# Fitting a nanobody to an acidic protein surface

A surface rich in glutamate poses a chemical problem for a binder. Carboxylates are well solvated, so covering them is costly unless salt bridges or hydrogen bonds replace the displaced water. The site considered here, on an isochorismatase-like domain-containing protein from Enterococcus, mixed glutamates with exposed backbone and aromatic side chains, each calling for a different kind of partner.

Target sequence: MLKKMLLVLDGQTGVLDRGIHKKNQIISNINLLIDKFDTIQQPILFTRHTNKTSLVAETGSWELVSTIRCPETPIYFNKKRSNIFAEENFIELLKRLNIQTIYICGFVTNGCVQVACLESQSRGFETFLLEDAHSTFVKNAEKVIDSWNQKLAEAGIEVSKTHEAIEQLAND

Starting nanobody (VHH) sequence: QLQLVESGGGLVQAGGSMRLSCAASRNIEDLNVGWHRQAPGKQRELVAKIFDDRAFYADSVKGRFTISRDNTKNTVYLQMNSLKVEDTAVYYCAARRRGSVKSYWGQGTQVTVSS

Backbone model:
């Protein structure tokens, strides 16, 4: 059977502590998605961005925030580039898991999130963006989020609200 | 509720052209409609999609394939030119209402490109 994957990008302490717009609401939506994918037994993958400054591997800042739920069988992927699809072992993992559809959420909107959306679709994955489950810490964050939701929809990304996705996945 | 029927597949020589049709059982103006393909032993992949007045094409077909629609016939087309053996697959039409994660799939049409 074809598999759907929830991709939770960079929910790391060092990212979320930088003043993420509507942080608690975004985390709540991510947790609803995690619970849903756990219930339907579909893969949930968490990325951790790693660098030599603010997100140094194995530090507190690099670790996922404790307020993001840990599903029954989490999959972790450490990345060094904003474009996770540039990581060959990520592509190999998706093939091994038989992933054909990717649901994207996480951080940050104008960085890893939008890159993951476009690169996923470019490689032939059916790509969904949860429009209310990603955010950023940049100036004018609400405008940036709304602009990217529209820009990605205009590029062909399937943009959906968390509540609607959860209801419709239950019927899948 | 929404039914999709693909047609137009068959056998074609490399370098040739073929046009696929996806007929919908209702009006398609509010739908995002895509063509996907699955080659033997491979995962199904998105090839092209049409949404509003815009289109997306996967890198592997860009410049060779054209998606279009005729709202009066409730039909989406995939014009495939400069076909390669690697284009051999079952081609599926899929449609989704905007904002929905629910997809409706056709049964597929076989395209075989011979060298």
């Amino acid at each position: 059977m074809l598999k759907k994957m929830l991709l939770v990008l960079d929910g790391q302490t060092g990212v979320l502590d930088r003043g993420i717009h509507k942080k608690n609401q975004i985390i709540s939506n991510i947790n609803l998605l995690i619970d849903k994918f756990d219930t339907i037994q579909q893969p949930i993958l968490f990325t951790r961005h790693t660098n030599k400054t603010s997100l140094v591997a194995e530090t507190g800042s690099w670790e996922l925030v404790s307020t993001i739920r840990c599903p029954e069988t989490p999959i972790y992927f450490n990345k060094k580039r904003s474009n996770i699809f540039a990581e060959e072992n990520f592509i190999e993992l998706l093939k091994r898991l038989n992933i054909q559809t990717i649901y994207i959420c996480g951080f940050v909107t104008n960085g890893c999130v939008q890159v993951a959306c476009l690169e996923s679709q470019s490689r032939g994955f059916e790509t969904f963006l949860l429009e209310d489950a990603h955010s950023t810490f940049v100036k004018n964050a609400e405008k940036v989020i709304d602009s990217w939701n529209q820009k990605l929809a205009e590029a062909g990304i399937e943009v959906s609200k968390t509540h609607e996705a959860i209801e419709q996945l239950a019927n899948d | 509720q929404l039914q999709l029927v693909e047609s137009g597949g068959g056998l074609v020589q490399a370098g040739g052209s073929m046009r696929l049709s996806c007929a919908a059982s209702r009006n398609i103006e509010d739908l995002n409609v895509g063509w996907h393909r699955q080659a033997p032993g491979k995962q199904r992949e998105l090839v092209a999609k049409i949404f509003d007045d815009r289109a997306f094409y996967a890198d592997s077909v860009k410049g060779r394939f054209t998606i279009s629609r005729d709202n009066t016939k409730n039909t989406v087309y995939l014009q495939m030119n400069s076909l390669k053996v690697e284009d051999t697959a079952v081609y599926y039409c899929a449609a989704r209402r905007r904002g929905s994660v629910k997809s409706y799939w056709g049964q597929g049409t076989q395209v075989t490109v011979s060298s």

Residues are numbered sequentially along each chain, without an antibody numbering scheme. The starting binder met the target with its framework and its complementarity-determining loops, CDR1, CDR2 and CDR3. Each variant was made from the best design so far and compared with it. All structures and effects on binding came from computation rather than experiment.

## 1. F51A/A58V

With F51A/A58V in CDR2, predicted binding was much weaker. The binder's Phe51 had rested against target Glu154, Ala155 and Gly156, while its Ala58 had only grazed target Ser122. No reliable model of the new complex emerged. Removing the ring may have left a gap, or the branched valine may have crowded its surroundings, but the two effects could not be separated. The starting design was retained.

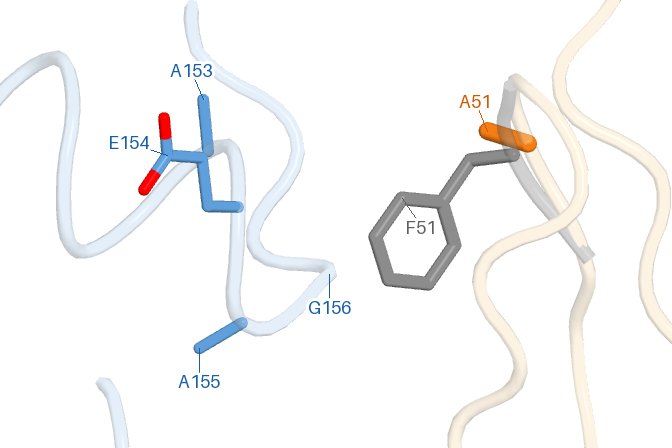
F51A is laid onto the earlier pose, with the old side chain gray, the new one orange and target Ala153 to Gly156 blue. In every panel, a dashed line is a polar contact in that particular model; a bond that most other predictions lack is treated as absent in the text.

## 2. K49S/F56L

The CDR2 variant K49S/F56L was expected to be a far weaker binder and was discarded. Binder Lys49 had formed a salt bridge with target Glu158 and a hydrogen bond to the backbone of Gly156, and binder Phe56 had lain against target Gln121. The variant could not be placed with confidence. Serine lacks both the reach and the charge of lysine, a plausible cause, although losing the aromatic ring may also have contributed.

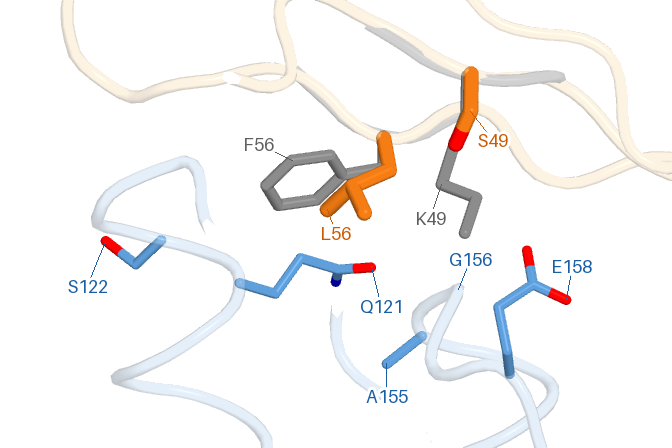
K49S/F56L is laid onto the earlier pose near target Gln121, Gly156 and Glu158.

## 3. R54N/R96M

R54N/R96M was expected to hurt binding severely. In the binder, Arg54 of CDR2 had leaned on target Glu154, while Arg96 of CDR3 had made salt bridges with target Glu126 and Glu158 and touched Phe128. The variant had no dependable bound position. Methionine keeps much of arginine's length but cannot pair with a carboxylate, and removing two positive charges probably suited this acidic surface poorly. Neither mutation was kept.

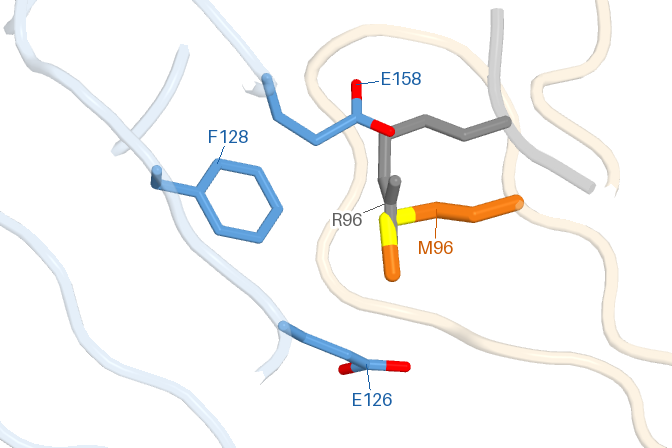
R96M is shown with target Glu126, Phe128 and Glu158.

## 4. N32V

The single CDR1 mutation N32V made predicted binding much weaker and was set aside. The amide of binder Asn32 had hydrogen-bonded to target Glu158, which valine's hydrocarbon side chain cannot do. The starting sequence may have depended on that bond, but without a trustworthy model of the variant, this remained an inference about one sequence background.

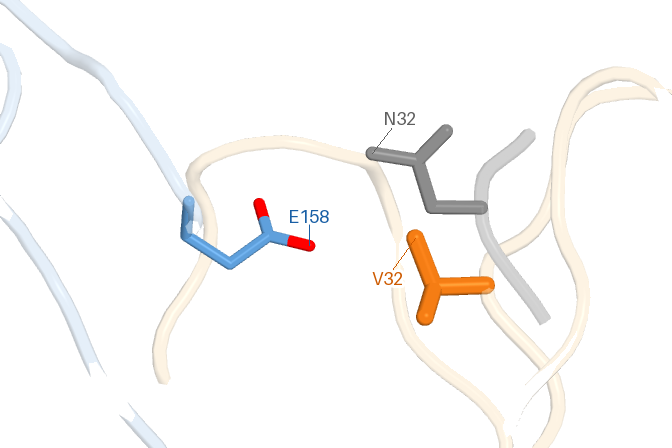
N32V is shown beside target Glu158.

## 5. G99K/V101P

G99K/V101P in CDR3 gave stronger predicted binding and became the best design so far. Binder Gly99 had made a backbone hydrogen bond to target Ser160. Lys99 made one to target Glu158 instead and added a salt bridge with Glu164. Binder Val101 had nestled against target Tyr103, Phe128, Ala165 and Gln168, bonding to the last through its backbone, whereas Pro101 lay against target Lys4, Gln168 and Leu169.

Elsewhere, binder Lys49 exchanged its salt bridge with target Glu158 for a hydrogen bond to Gln121, and binder Leu46 and Ser100 lost their hydrogen bonds to target Gly124 and Gln168, respectively. The new charge pair, a loop stiffened by proline, or both may have outweighed these losses.

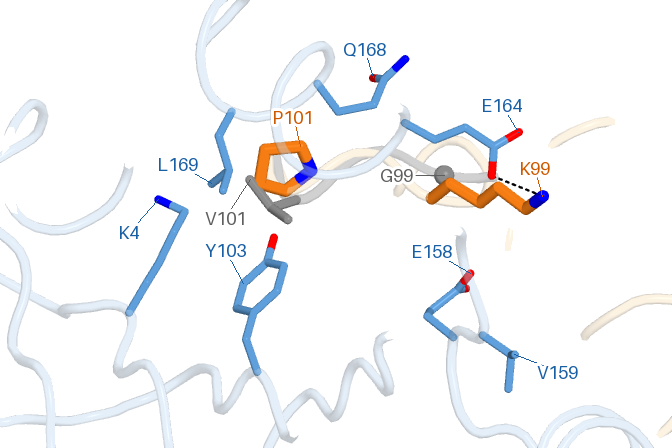
G99K/V101P is shown with the old binder laid onto the new pose, near target Lys4, Glu158, Glu164, Gln168 and Leu169.

## 6. N32Y/F51Y/R96N

For N32Y/F51Y/R96N, which altered all three loops, predicted binding was far weaker. Binder Asn32 and Arg96 had both engaged target Glu158, with the arginine also reaching Glu126 and Phe128, and binder Phe51 had covered target Glu154 to Gly156. No convincing complex was found, and the variant was dropped. A short, neutral asparagine could not replace the arginine's salt bridges, though either tyrosine might also have been hard to accommodate.

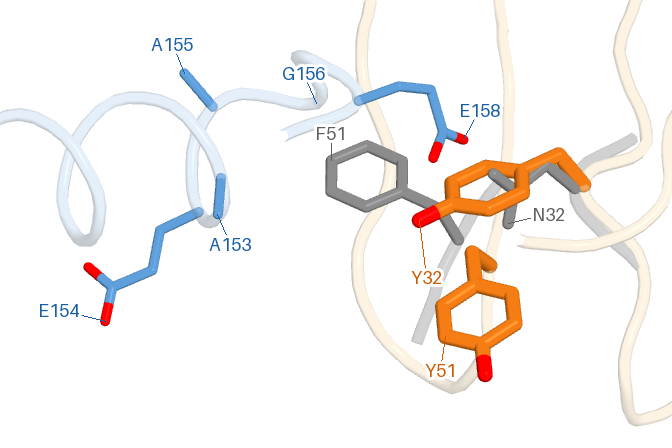
N32Y/F51Y is laid onto the earlier pose beside target Ala153 to Gly156 and Glu158.

## 7. P101F

On its own, P101F was expected to hurt binding greatly. Binder Pro101 had fitted against target Lys4, Gln168 and Leu169, but the phenylalanine variant could not be positioned reliably. Phenylalanine is much larger than proline and frees the backbone from its ring constraint, so shape or loop geometry probably mattered more here than added hydrophobic area. Proline stayed.

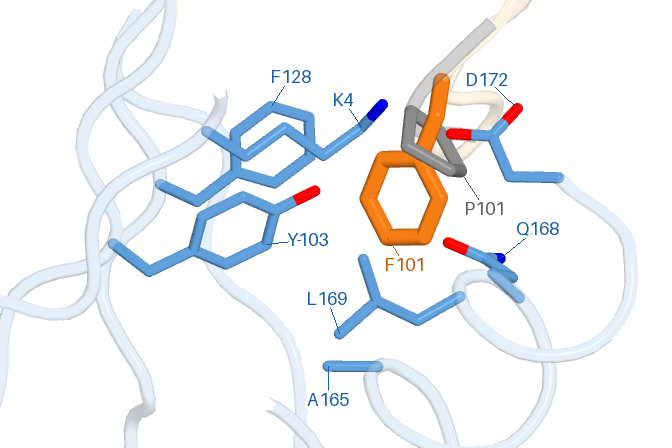
P101F is shown among target Lys4, Tyr103, Phe128, Gln168 and Leu169.

## 8. S100I

The CDR3 variant S100I was expected to be a weaker binder and was not kept. Binder Ser100 had only brushed target Phe128 and Gln168, whereas Ile100 pressed against Gln168. Closer contact therefore brought no benefit. Isoleucine may have covered the polar amide without offering a hydrogen bond, or its branching may have strained the loop.

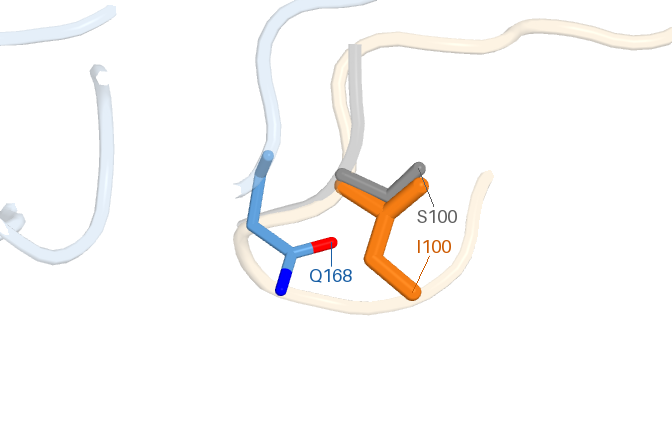
S100I is shown next to target Gln168.

## 9. N32V/R98K

Predicted binding was stronger with N32V/R98K, and both mutations were carried forward. Binder Val32 gave up the asparagine's hydrogen bond and merely skimmed target Glu158, as did Lys98 in CDR3 and the arginine before it. In the binder's framework, His36 gained a hydrogen bond to target Gln100 and contact with Glu126, and binder Arg44 met target Leu2. Binder Lys49 and Phe56 lost contact with target Gln121, and binder Phe51 with target Ala155.

N32V had been strongly disfavored in variant 4, so its effect appeared to depend on context. Lys98, the earlier CDR3 mutations or both may have allowed a seating that no longer needed the asparagine.

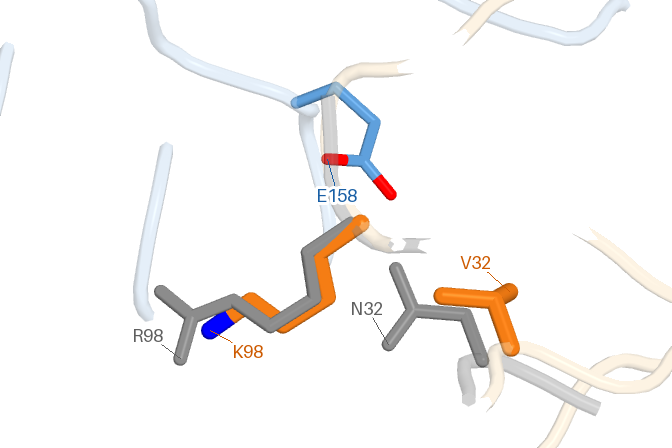
N32V/R98K is shown with target Glu158.

## 10. R96Y/P101S

R96Y/P101S in CDR3 left predicted binding much weaker. Binder Arg96 had paired with target Glu126 and Glu158, and binder Pro101 had by now added target Asp172 to its contacts with Lys4, Gln168 and Leu169. The variant yielded no credible complex and was rejected. Tyrosine removed a positive charge and serine removed a rigid, nonpolar ring, and either loss could have been responsible.

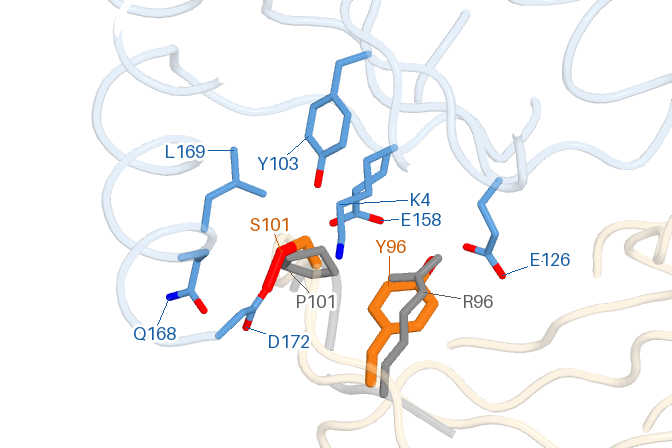
R96Y/P101S is shown with target Lys4, Glu126, Glu158, Gln168 and Leu169.

## 11. K99R/P101L

K99R/P101L was expected to produce a far weaker binder and was not adopted. Binder Lys99 had bonded through its backbone to target Glu158, lain along Ser160 and paired with Glu164, while binder Pro101 had sat against target Lys4 and the helix around Gln168. The new contacts could not be established. Because arginine preserved the charge, suspicion fell on the larger, more flexible leucine, although neither mutation was tested alone.

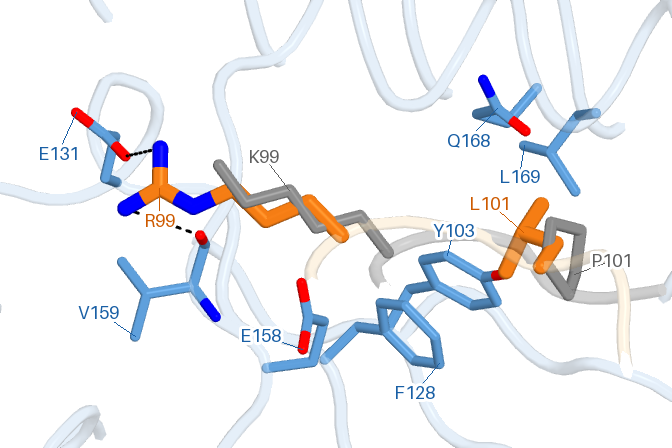
K99R/P101L is shown near target Tyr103, Phe128, Glu158, Gln168 and Leu169.

## 12. P101T/K102R

With P101T/K102R, predicted binding was much weaker, and the pair was dropped. Binder Thr101 touched target Lys4 and Phe128 and hydrogen-bonded to Asp172, but lacked proline's packing against Gln168 and Leu169. Binder Arg102 bonded to the backbone of target Asn171 and rested on Asp172, residues that lysine had scarcely reached. Meanwhile, binder His36 lost its contacts with target Gln100 and Glu126. The new bonds near the target's chain end may have been poor compensation for the lost packing and framework contacts.

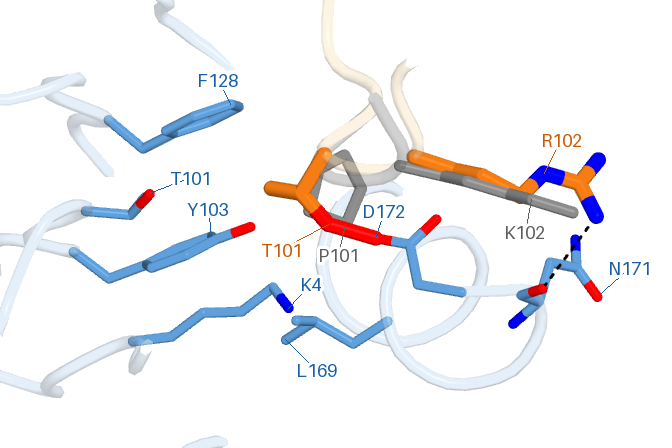
The binder's P101T/K102R is shown with target Lys4, Phe128, Leu169, Asn171 and Asp172.

## 13. K102N

K102N in CDR3 was expected to help binding, and it joined the best design so far. Where binder Lys102 had made only glancing contact with target Asn171 and Asp172, Asn102 hydrogen-bonded to the backbone of target Gln168 and lay against Asp172. Binder Pro101 also gained contact with target Tyr103. The short amide probably let the loop settle more snugly than the long, mobile lysine had.

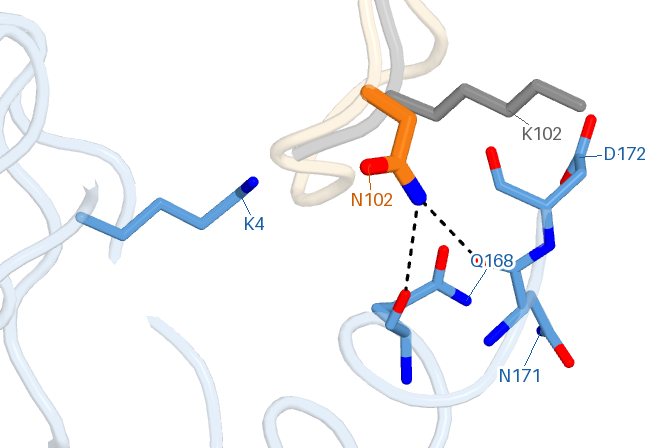
K102N is shown with target Lys4, Gln168, Asn171 and Asp172.

## 14. D52G

D52G in CDR2 left predicted binding essentially unchanged, so the binder kept Asp52. Neither aspartate nor glycine made lasting contact with the target, although binder Asn102 lost its hydrogen bond to the backbone of target Gln168. Removing a negative charge that lay off the interface apparently offered little, even against an acidic site.

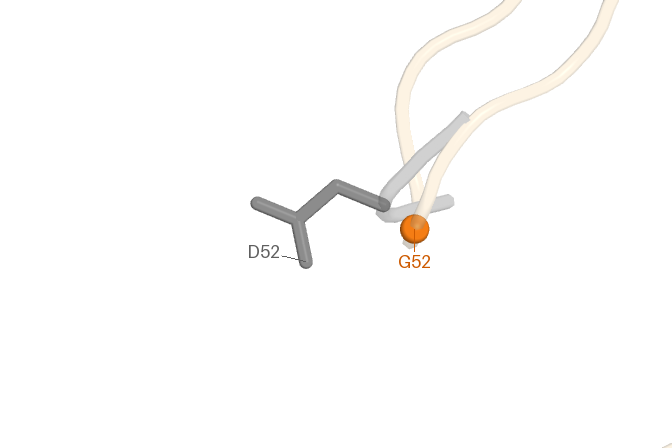
D52G is shown with no target residue near enough to be drawn.

## 15. K49Y/F56L/K98R

The combination K49Y/F56L/K98R was expected to hurt binding badly. Binder Lys49 had bonded to the backbone of target Gly156, binder Phe56 had come to rest on target Ala155 and Gly156, and binder Lys98 had by then formed a salt bridge with target Glu158. No well-defined complex emerged, and the variant was abandoned. F56L also appeared in variant 2, but both times with a mutation of Lys49, so the cause remained unresolved.

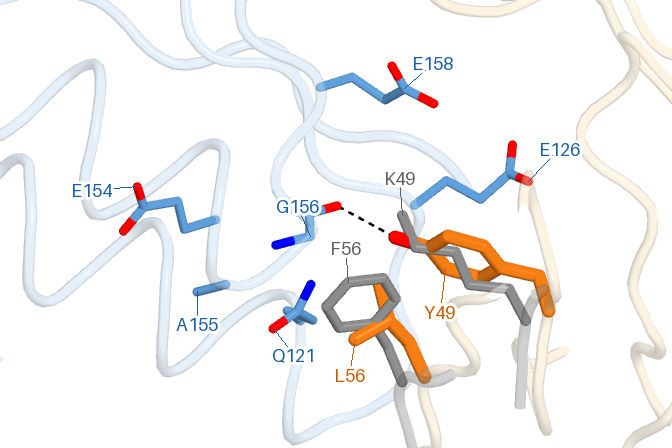
K49Y/F56L is shown near target Gln121, Ala155, Gly156 and Glu158.

## 16. I28T/F51S/S100N

I28T/F51S/S100N was expected to be a stronger binder, and all three mutations were kept. Binder positions 28 in CDR1 and 51 in CDR2 had no persistent target contact before or after, Phe51 having already lost its original packing. Binder Asn100 lay against target Gln168 and hydrogen-bonded to it, where serine had made only slight contact. Binder Leu46 gained contact with target Glu126, binder Pro101 traded target Leu169 for Phe128, and binder Asn102 lost its bond to target Gln168.

The contrast with S100I suggested that target Gln168 preferred a polar partner, although the other two mutations may have shared in the gain.

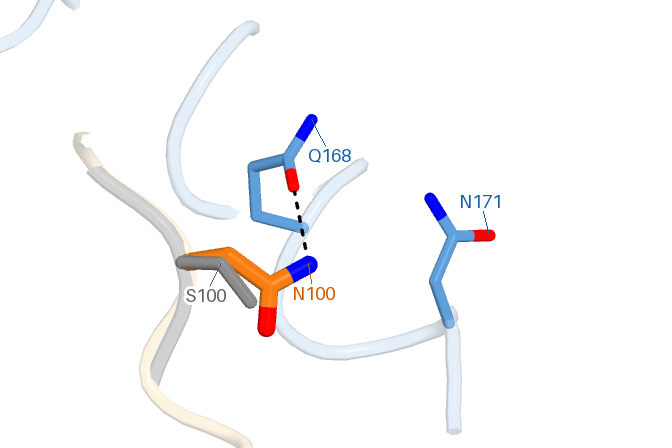
S100N is shown with target Gln168 and Asn171.

## 17. R54K/F56N/S103P

Predicted binding was about the same with R54K/F56N/S103P, which was not carried forward. Binder Arg54 had rested on target Glu154 and bonded to its backbone, whereas Lys54 hardly reached it. Binder Asn56 replaced the ring's packing against target Ala155 and Gly156 with a hydrogen bond to the Ala155 backbone. Binder position 103 in CDR3 made no stable contact as serine or proline. Gains and losses may have roughly cancelled.

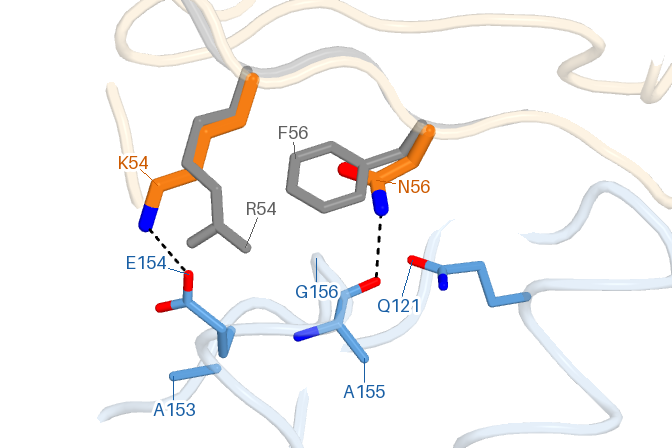
R54K/F56N is shown with target Gln121 and Ala153 to Gly156.

## The final design and what the target favored

The best design overall was variant 16, which carried I28T/N32V/F51S/R98K/G99K/S100N/V101P/K102N. Its predicted binding was far stronger than that of the starting nanobody, and its interface was modelled with confidence.

Final sequence: QLQLVESGGGLVQAGGSMRLSCAASRNTEDLVVGWHRQAPGKQRELVAKISDDRAFYADSVKGRFTISRDNTKNTVYLQMNSLKVEDTAVYYCAARRKKNPNSYWGQGTQVTVSS

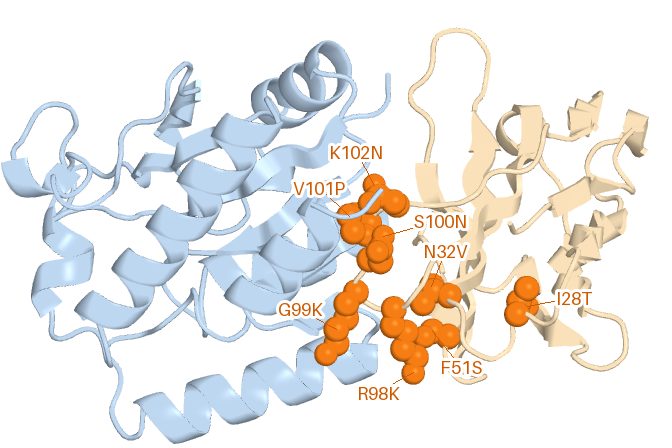
The final complex is shown with the target pale blue, the binder pale orange and side chains that differ from the start as orange spheres.

The predictions favored positive side chains facing the glutamates, with binder Arg96 pairing with target Glu126 and Glu158, and binder Lys99 with target Glu164. Further along CDR3, they favored a compact, rigid Pro101 against target Lys4, Tyr103, Phe128 and Gln168, flanked by the short amides of binder Asn100 and Asn102. In CDR2, Lys49 and Arg54 supplied long hydrogen-bond donors to the target's backbone, while position 56 accepted phenylalanine or, in one combination, asparagine. The binder's framework residues His36, Gln43, Arg44, Leu46, Asp59 and Trp105 completed the interface but were never varied.

The predictions disfavored isoleucine at binder position 100 and every variant that replaced Lys49, Arg96 or Pro101, although of those three only the proline was replaced in isolation. Binder positions 32 and 51 accepted mutations only after the interface had shifted, so their needs appeared to depend on the rest of the sequence.